Nanobody mutations against an NFACT RNA-binding domain-containing protein from a viral metagenome

Target sequence: MKIEKKHIPSLKQDIDFNIGQNAQDNFDIIDISQPTDIWFHLQGTSSCHVIAIIPENMKLDKKQKKQIITQGALICKQNSKAKSQQNVNIIYSEIQNIEKTTIPGQVIVHQQKTICI

Starting nanobody, numbered sequentially along the chain: QVQLVESGGGLVQTGDSLRLSCAASGRTSGLNVMGWFRQAPGKERELVAAIRLISGTTYYADFAKGRFTISRDNAKNMLYLRMSSLKPEDTAVYYCAAANIYGEGVDASAFRYWGQGTQVTVSS

Backbone model:
Amino acid sequence: MKIEKKHIPSLKQDIDFNIGQNAQDNFDIIDISQPTDIWFHLQGTSSCHVIAIIPENMKLDKKQKKQIITQGALICKQNSKAKSQQNVNIIYSEIQNIEKTTIPGQVIVHQQKTICI
Amino acid sequence: QVQLVESGGGLVQTGDSLRLSCAASGRTSGLNVMGWFRQAPGKERELVAAIRLISGTTYYADFAKGRFTISRDNAKNMLYLRMSSLKPEDTAVYYCAAANIYGEGVDASAFRYWGQGTQVTVSS
């Protein structure tokens, strides 16, 4: 896996983002994540998985969460074939809404939200 | 919720062609894969074909390759299965199914939404 650290201004600290490098690695980063960590993927096409690691017991306000989600979506886009496109839809969801299948790197998403970047 | 309604089944003869349709309604915005499954009497339900709705990437069971074609019309929320060169062993109830699956490939166990099925009977 690859790790990108991003400073979140409204939180005044850095958040780590784990980036899967292949199908098995996409599963491995899910396995080490907490239920409230935030998972990211391109909508409707192949991409790496990105997971924002939310420090345990951290309460996030609306602005802090939006900044984290924006950074995770940008990382997901930048690591994809869509990195130079405009208006790319990125889905995100808490890990607790993600279920692995028997095919490496494949997941069922039970609930999701979308951000366009 | 999501509702899936199949149509187009019936009784046909060996060598005939048939087109199945599936209308999807309800909360379809979260769905990104649709497919056709079949279940013959006394057998387990099996994948026939699946399609990723945005990319159009298709997946076929070995028995379907060269004879069956899956397609979709996203504007109408319709899924189709064109079956040609039908054989008696294609006799089954055919089910439309849908899922929200990310990652390459298709796991049949990942499909969460199912239609009630349409009977296809192929006589000698």

All structures and binding effects here are predicted in silico, not measured.

1. What does I101N do in the nanobody's CDR3 loop? The mutant underperforms the starting design in silico. Ile101 rests against the target's Gln106, but with asparagine no reliable bound arrangement emerges. A polar amide is probably a poor substitute for the branched hydrocarbon here.

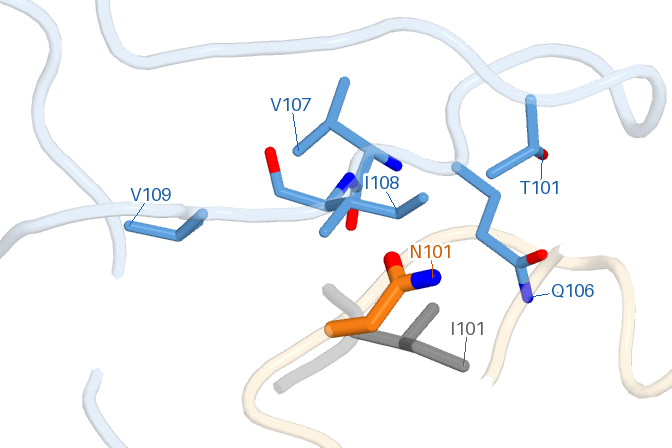
I101N laid onto the earlier pose near the target's Gln106 and Ile108, with the old side chain gray, the new one orange and target residues blue. In every panel, a dashed line is a polar contact in that particular model; the description keeps to bonds found in a majority of the models.

2. How do N100F and R112N fare together in CDR3? Predicted binding is reduced. Asn100 hydrogen-bonds to the target's Gln112 and Val109 backbone, while Arg112 forms a salt bridge with the target's Glu99. The mutant loses both an amide at 100 and a positive charge at 112, and its placement is uncertain. Either mutation could be responsible.

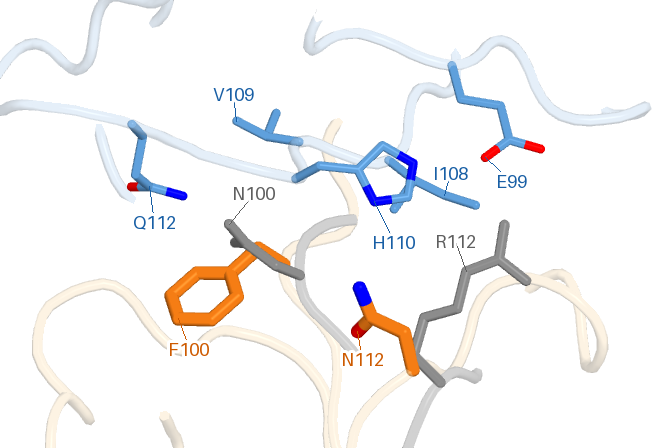
N100F and R112N with the target's Glu99, Val109 and Gln112.

3. What happens with N100A and Y102M? This CDR3 pair ranks worse. Tyr102 nestles against the target's Trp39, His41, Ile91 and Val109, and its backbone pairs with Val107. Flexible methionine may fill that patch less well than a flat ring, while alanine lacks Asn100's hydrogen-bonding side chain. The mutant has no dependable pose to show which matters more.

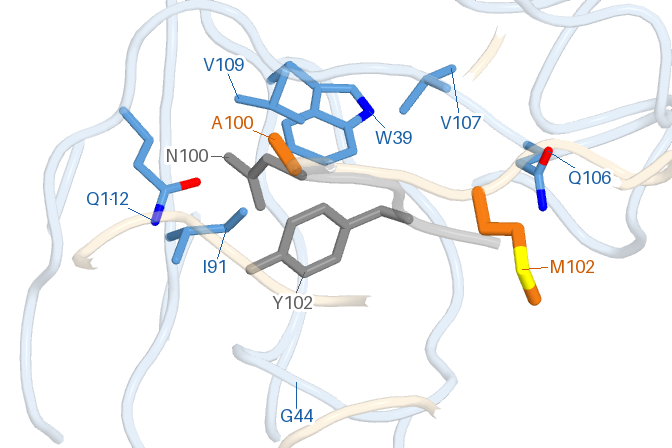
N100A and Y102M laid onto the earlier pose near the target's Trp39, Ile91 and Val109.

4. What comes of E104D with V106I, also in CDR3? The pair is predicted to be advantageous and becomes the best design so far. Asp104 keeps glutamate's hydrogen bonds to the target's Ser46 and Gln106, and Ile106, like valine, only grazes the target's Ile103 and Gln106. The binder's Gly103 gains a backbone hydrogen bond to Gln106. The loop may sit more snugly, though neither mutation can be credited alone.

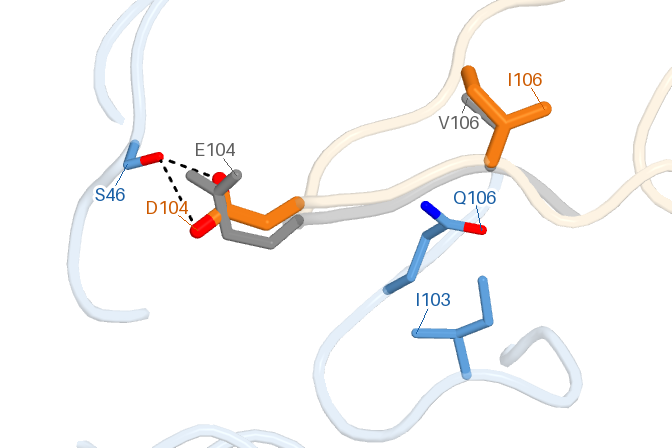
E104D and V106I beside the target's Ser46, Ile103 and Gln106.

5. How does the loop take G105D and R112E? The result is a large predicted loss. Gly105 hydrogen-bonds through its backbone to the target's Gln106, and aspartate may restrict the shape this requires. Glu112 would bring a negative charge toward the target's Glu99, replacing attraction with repulsion. Both explanations are tentative, since the mutant cannot be placed reliably.

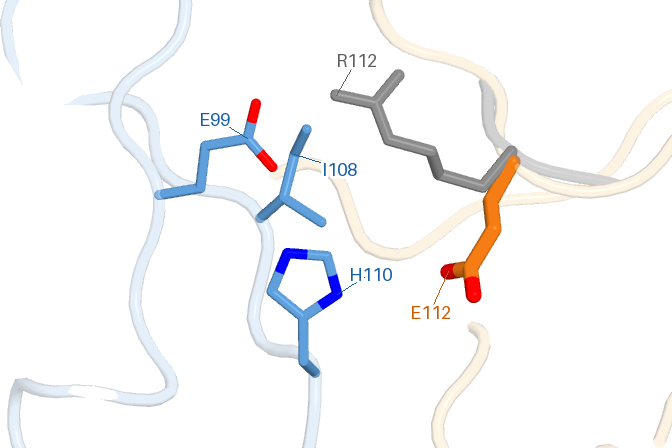
R112E laid onto the earlier pose near the target's Glu99, Ile108 and His110.

6. What is the effect of G103Q in CDR3? The mutant ranks far worse than the best design so far. Gly103 offers a backbone hydrogen bond to the target's Gln106, whereas with glutamine the docking becomes uncertain. Glycine adopts backbone angles that are costly for other residues, which may help the loop here.

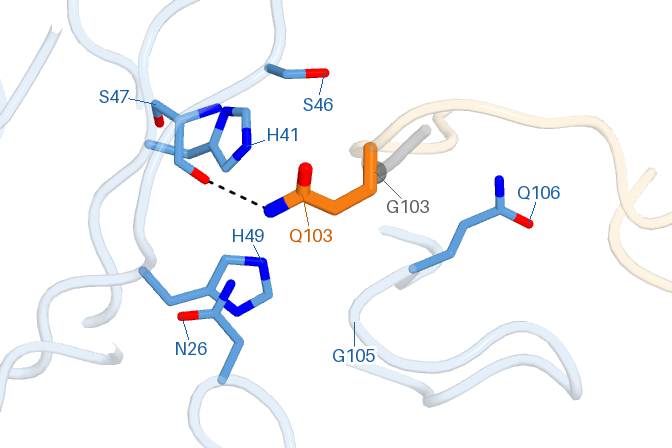
G103Q near the target's His41, Ser46 and Gln106.

7. What do D104Y and A110G do in CDR3? Predicted binding is sharply reduced, and no trustworthy pose remains. A bulky ring replaces the short acid that hydrogen-bonds to the target's Ser46. Glycine removes the methyl group with which Ala110 touches the target's Ile108, and may also loosen the loop. The two effects cannot be separated.

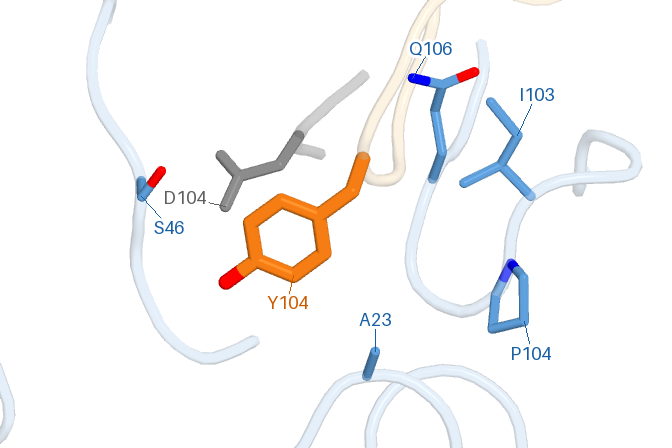
D104Y laid onto the earlier pose near the target's Ser46, Ile103 and Gln106.

8. What about L31I in CDR1 with I54L in CDR2? This mutant outperforms the best design so far in silico and takes its place. Position 31 has no consistent target contact with either side chain. Ile54 lies against the target's Gly44, while Leu54 only brushes Gln43 and Gly44. These contacts do not explain the gain.

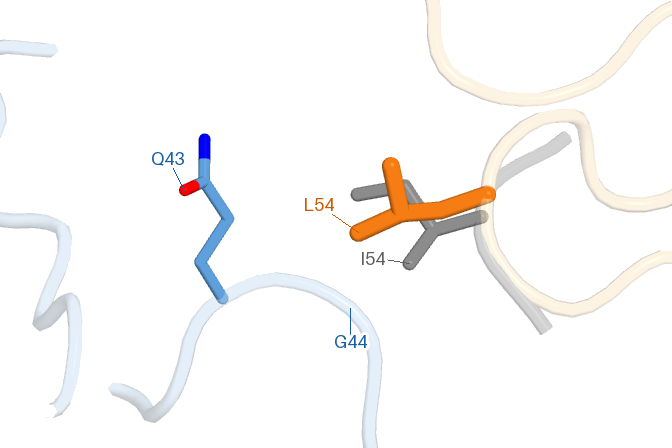
I54L beside the target's Gln43 and Gly44.

9. How does N100F behave alone? It is predicted to be severely damaging, even with Arg112 in place. Asn100 pairs backbone to backbone with the target's Val109, makes a further hydrogen bond to that backbone and bonds to Gln112. With phenylalanine, the complex is no longer well defined. This suggests that the small amide helps secure the loop along the target's strand.

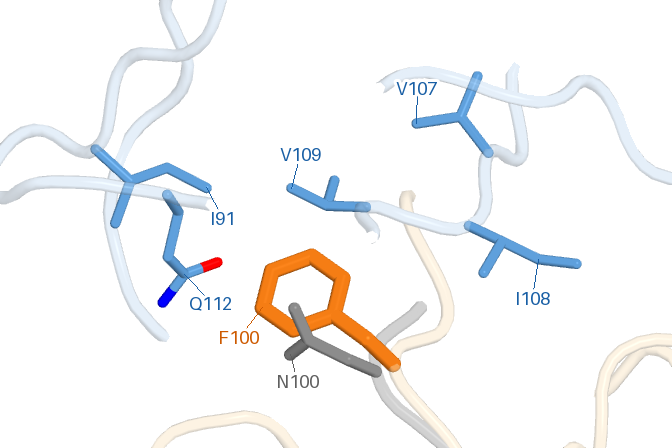
N100F laid onto the earlier pose near the target's Val109 and Gln112.

10. Where do G103E and I106T leave the design? They bring a large predicted loss, with no convincing bound arrangement. Gly103, whose backbone bonds to the target's Gln106, is replaced by a charged residue, and the binder's lightly contacting Ile106 becomes smaller and polar. Losing glycine is a plausible cause given G103Q, but threonine may contribute.

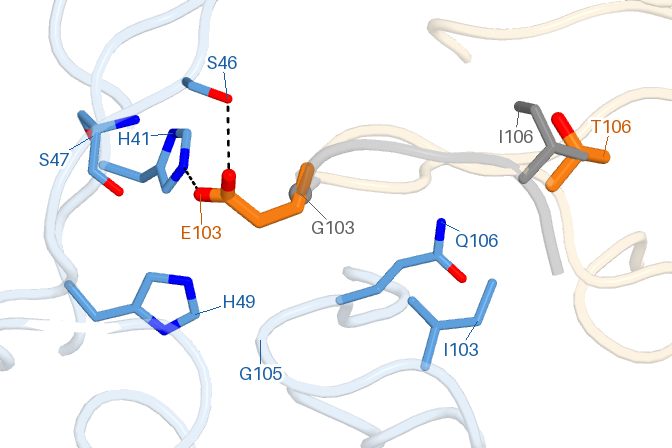
G103E and I106T with the target's His41, Ser46, Ile103 and Gln106.

11. What does A108P do in CDR3? Predicted binding is improved, and the mutant is the new best design so far. Neither alanine nor proline makes a lasting target contact here. Proline restricts the backbone and may hold the loop nearer its bound shape, although the contacts cannot confirm this.

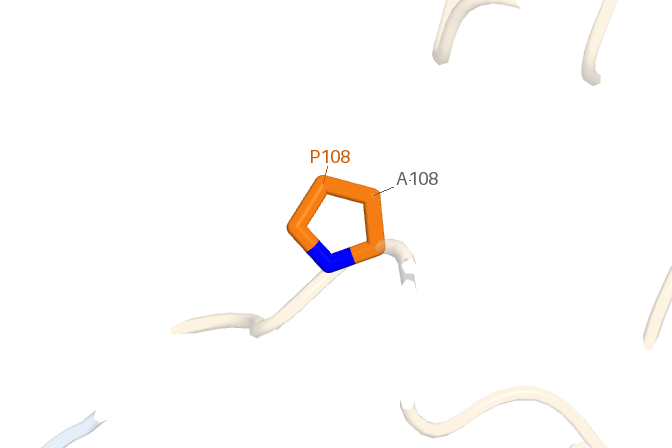
A108P, with no target residue close enough to be drawn.

12. How do G103V and S109L perform in CDR3? The mutant underperforms by a wide margin in silico, and its position on the target is unresolved. Branched valine could strain the Gly103 backbone that bonds to the target's Gln106. Leucine adds bulk where Ser109 only skims the target's Thr102, so it may share the blame.

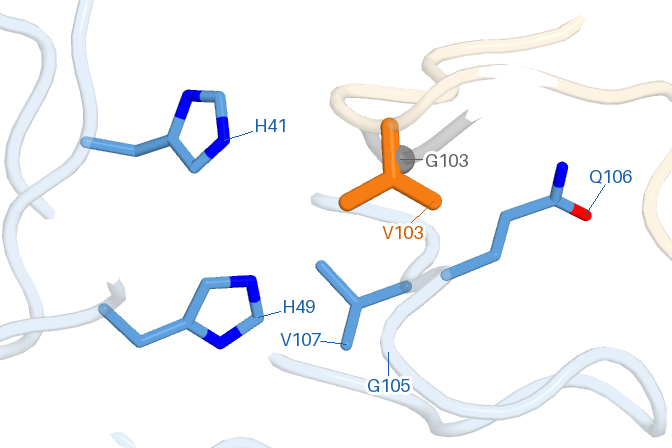
G103V near the target's His41, His49 and Gln106.

13. What follows from N100H with G105Y? The pair ranks far worse. Histidine can form hydrogen bonds, but its ring may not reproduce Asn100's geometry at the target's Val109 and Gln112. Tyrosine adds a large side chain where Gly105's backbone meets the target's Gln106. No firm pose is found, and either mutation might account for that.

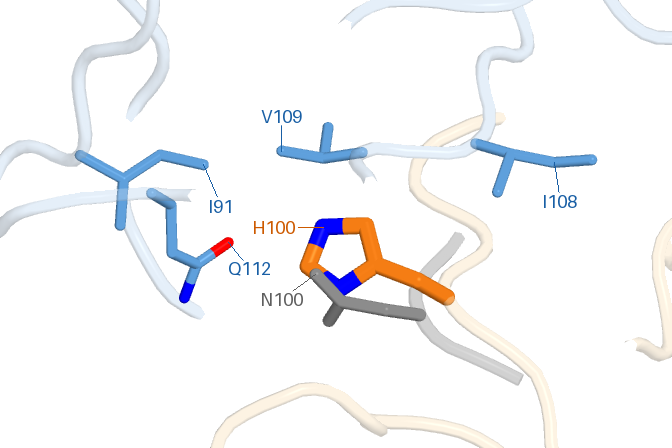
N100H laid onto the earlier pose near the target's Val109 and Gln112.

14. What is the effect of D107M in CDR3? It causes a large predicted loss. Methionine still lies along the target's Thr101, Thr102 and Ile103, but loses Asp107's hydrogen bonds to Thr102's side chain and backbone and to Gln106. The binder's Tyr102 gains contact with the target's Gln43 but loses a hydrogen bond to Gln112, and Gly103 loses its bond to Gln106. Nonpolar contact apparently cannot replace this polar anchor.

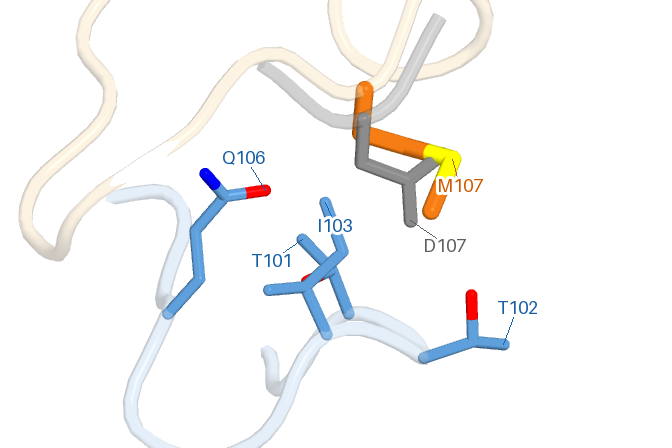
D107M beside the target's Thr101, Thr102, Ile103 and Gln106.

15. How does A99V fare at the base of CDR3? It gives a predicted gain and is carried forward as the best design so far. Ala99 has no regular target contact, whereas valine reaches the target's Ile108. The binder's Arg112 now also leans on Ile108 and Ala110 meets Thr101, although Ile101 leaves Gln106. The extra methyl groups probably fill out a hydrophobic cluster around Ile108.

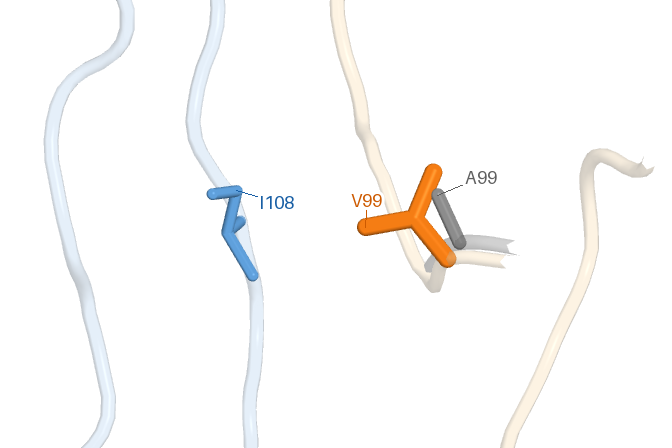
A99V beside the target's Ile108.

16. What happens when G103E is paired with R112S? Predicted binding is greatly reduced. Here Glu103 does fit, keeping the backbone bond to the target's Gln106 and adding hydrogen bonds to His41 and Ser46, while the binder's Ile101 returns to Gln106. Ser112, however, loses the salt bridge to the target's Glu99 and only grazes Ile108 and His110. The new contacts apparently fail to offset the loss of arginine, a cost of replacing glycine, or both.

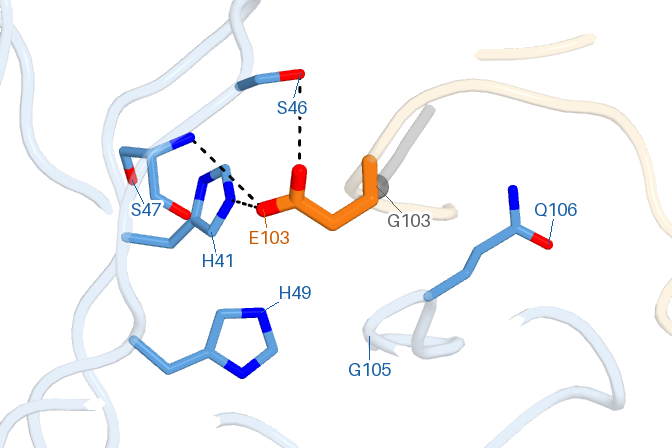
G103E among the target's His41, Ser46 and Gln106.

17. What do I106L and D107E do together? The mutant ranks worse. Leu106, like isoleucine, makes only light contact with the target's Ile103 and Gln106. Glu107 keeps the hydrogen bonds to Thr102 and adds one to Thr101, but no longer nestles against Thr101. The binder's Ala110 also loses Thr101, while Ile101 regains Gln106. The longer acid may displace the loop, though leucine's share is unknown.

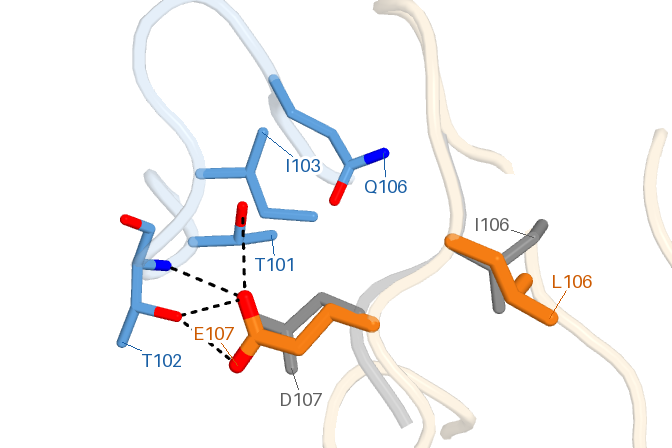
I106L and D107E with the target's Thr101, Thr102, Ile103 and Gln106.

The best design overall is mutant 15, which carries L31I, I54L, A99V, E104D, V106I and A108P. It ranks far better than the start in silico, and its interface is predicted with confidence.

Final sequence: QVQLVESGGGLVQTGDSLRLSCAASGRTSGINVMGWFRQAPGKERELVAAIRLLSGTTYYADFAKGRFTISRDNAKNMLYLRMSSLKPEDTAVYYCAAVNIYGDGIDPSAFRYWGQGTQVTVSS

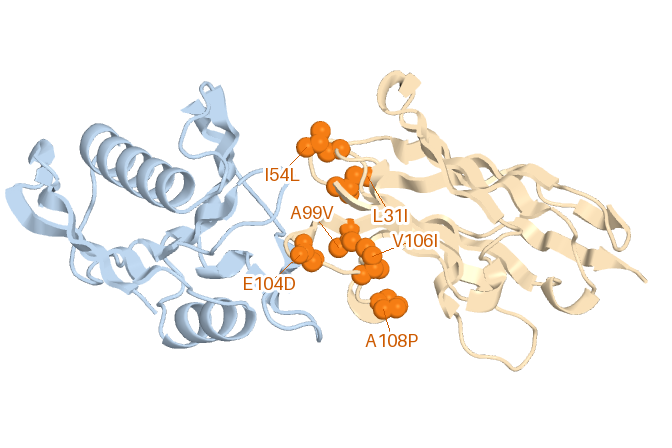
The final complex, with the target pale blue, the binder pale orange and side chains that differ from the start as orange spheres.

The predictions favor a binder whose CDR3 follows the target's strand from Gln106 to Val109, with backbone hydrogen bonds from positions 100 and 102 to 105. Around the target's Ile108, they favor hydrophobic side chains at binder positions 99, 101 and 110. Tyr102 supplies a ring for the target's Trp39, His41, Ile91 and Val109, although it is never changed alone.

The favored polar groups are a small amide at 100 for the target's Val109 and Gln112, a short acid at 104 for Ser46, another at 107 for Thr102, and arginine at 112 for Glu99. The evidence at 104 and 112 comes only from paired mutations. Proline at 108 is predicted to help without a steady target contact.

The predictions argue against a ring at 100, a polar residue at 101, methionine at 107 and loss of the positive charge at 112. They also favor keeping Gly103 and Gly105, since every mutant replacing either ranks far worse, though only G103Q does so as a single mutation.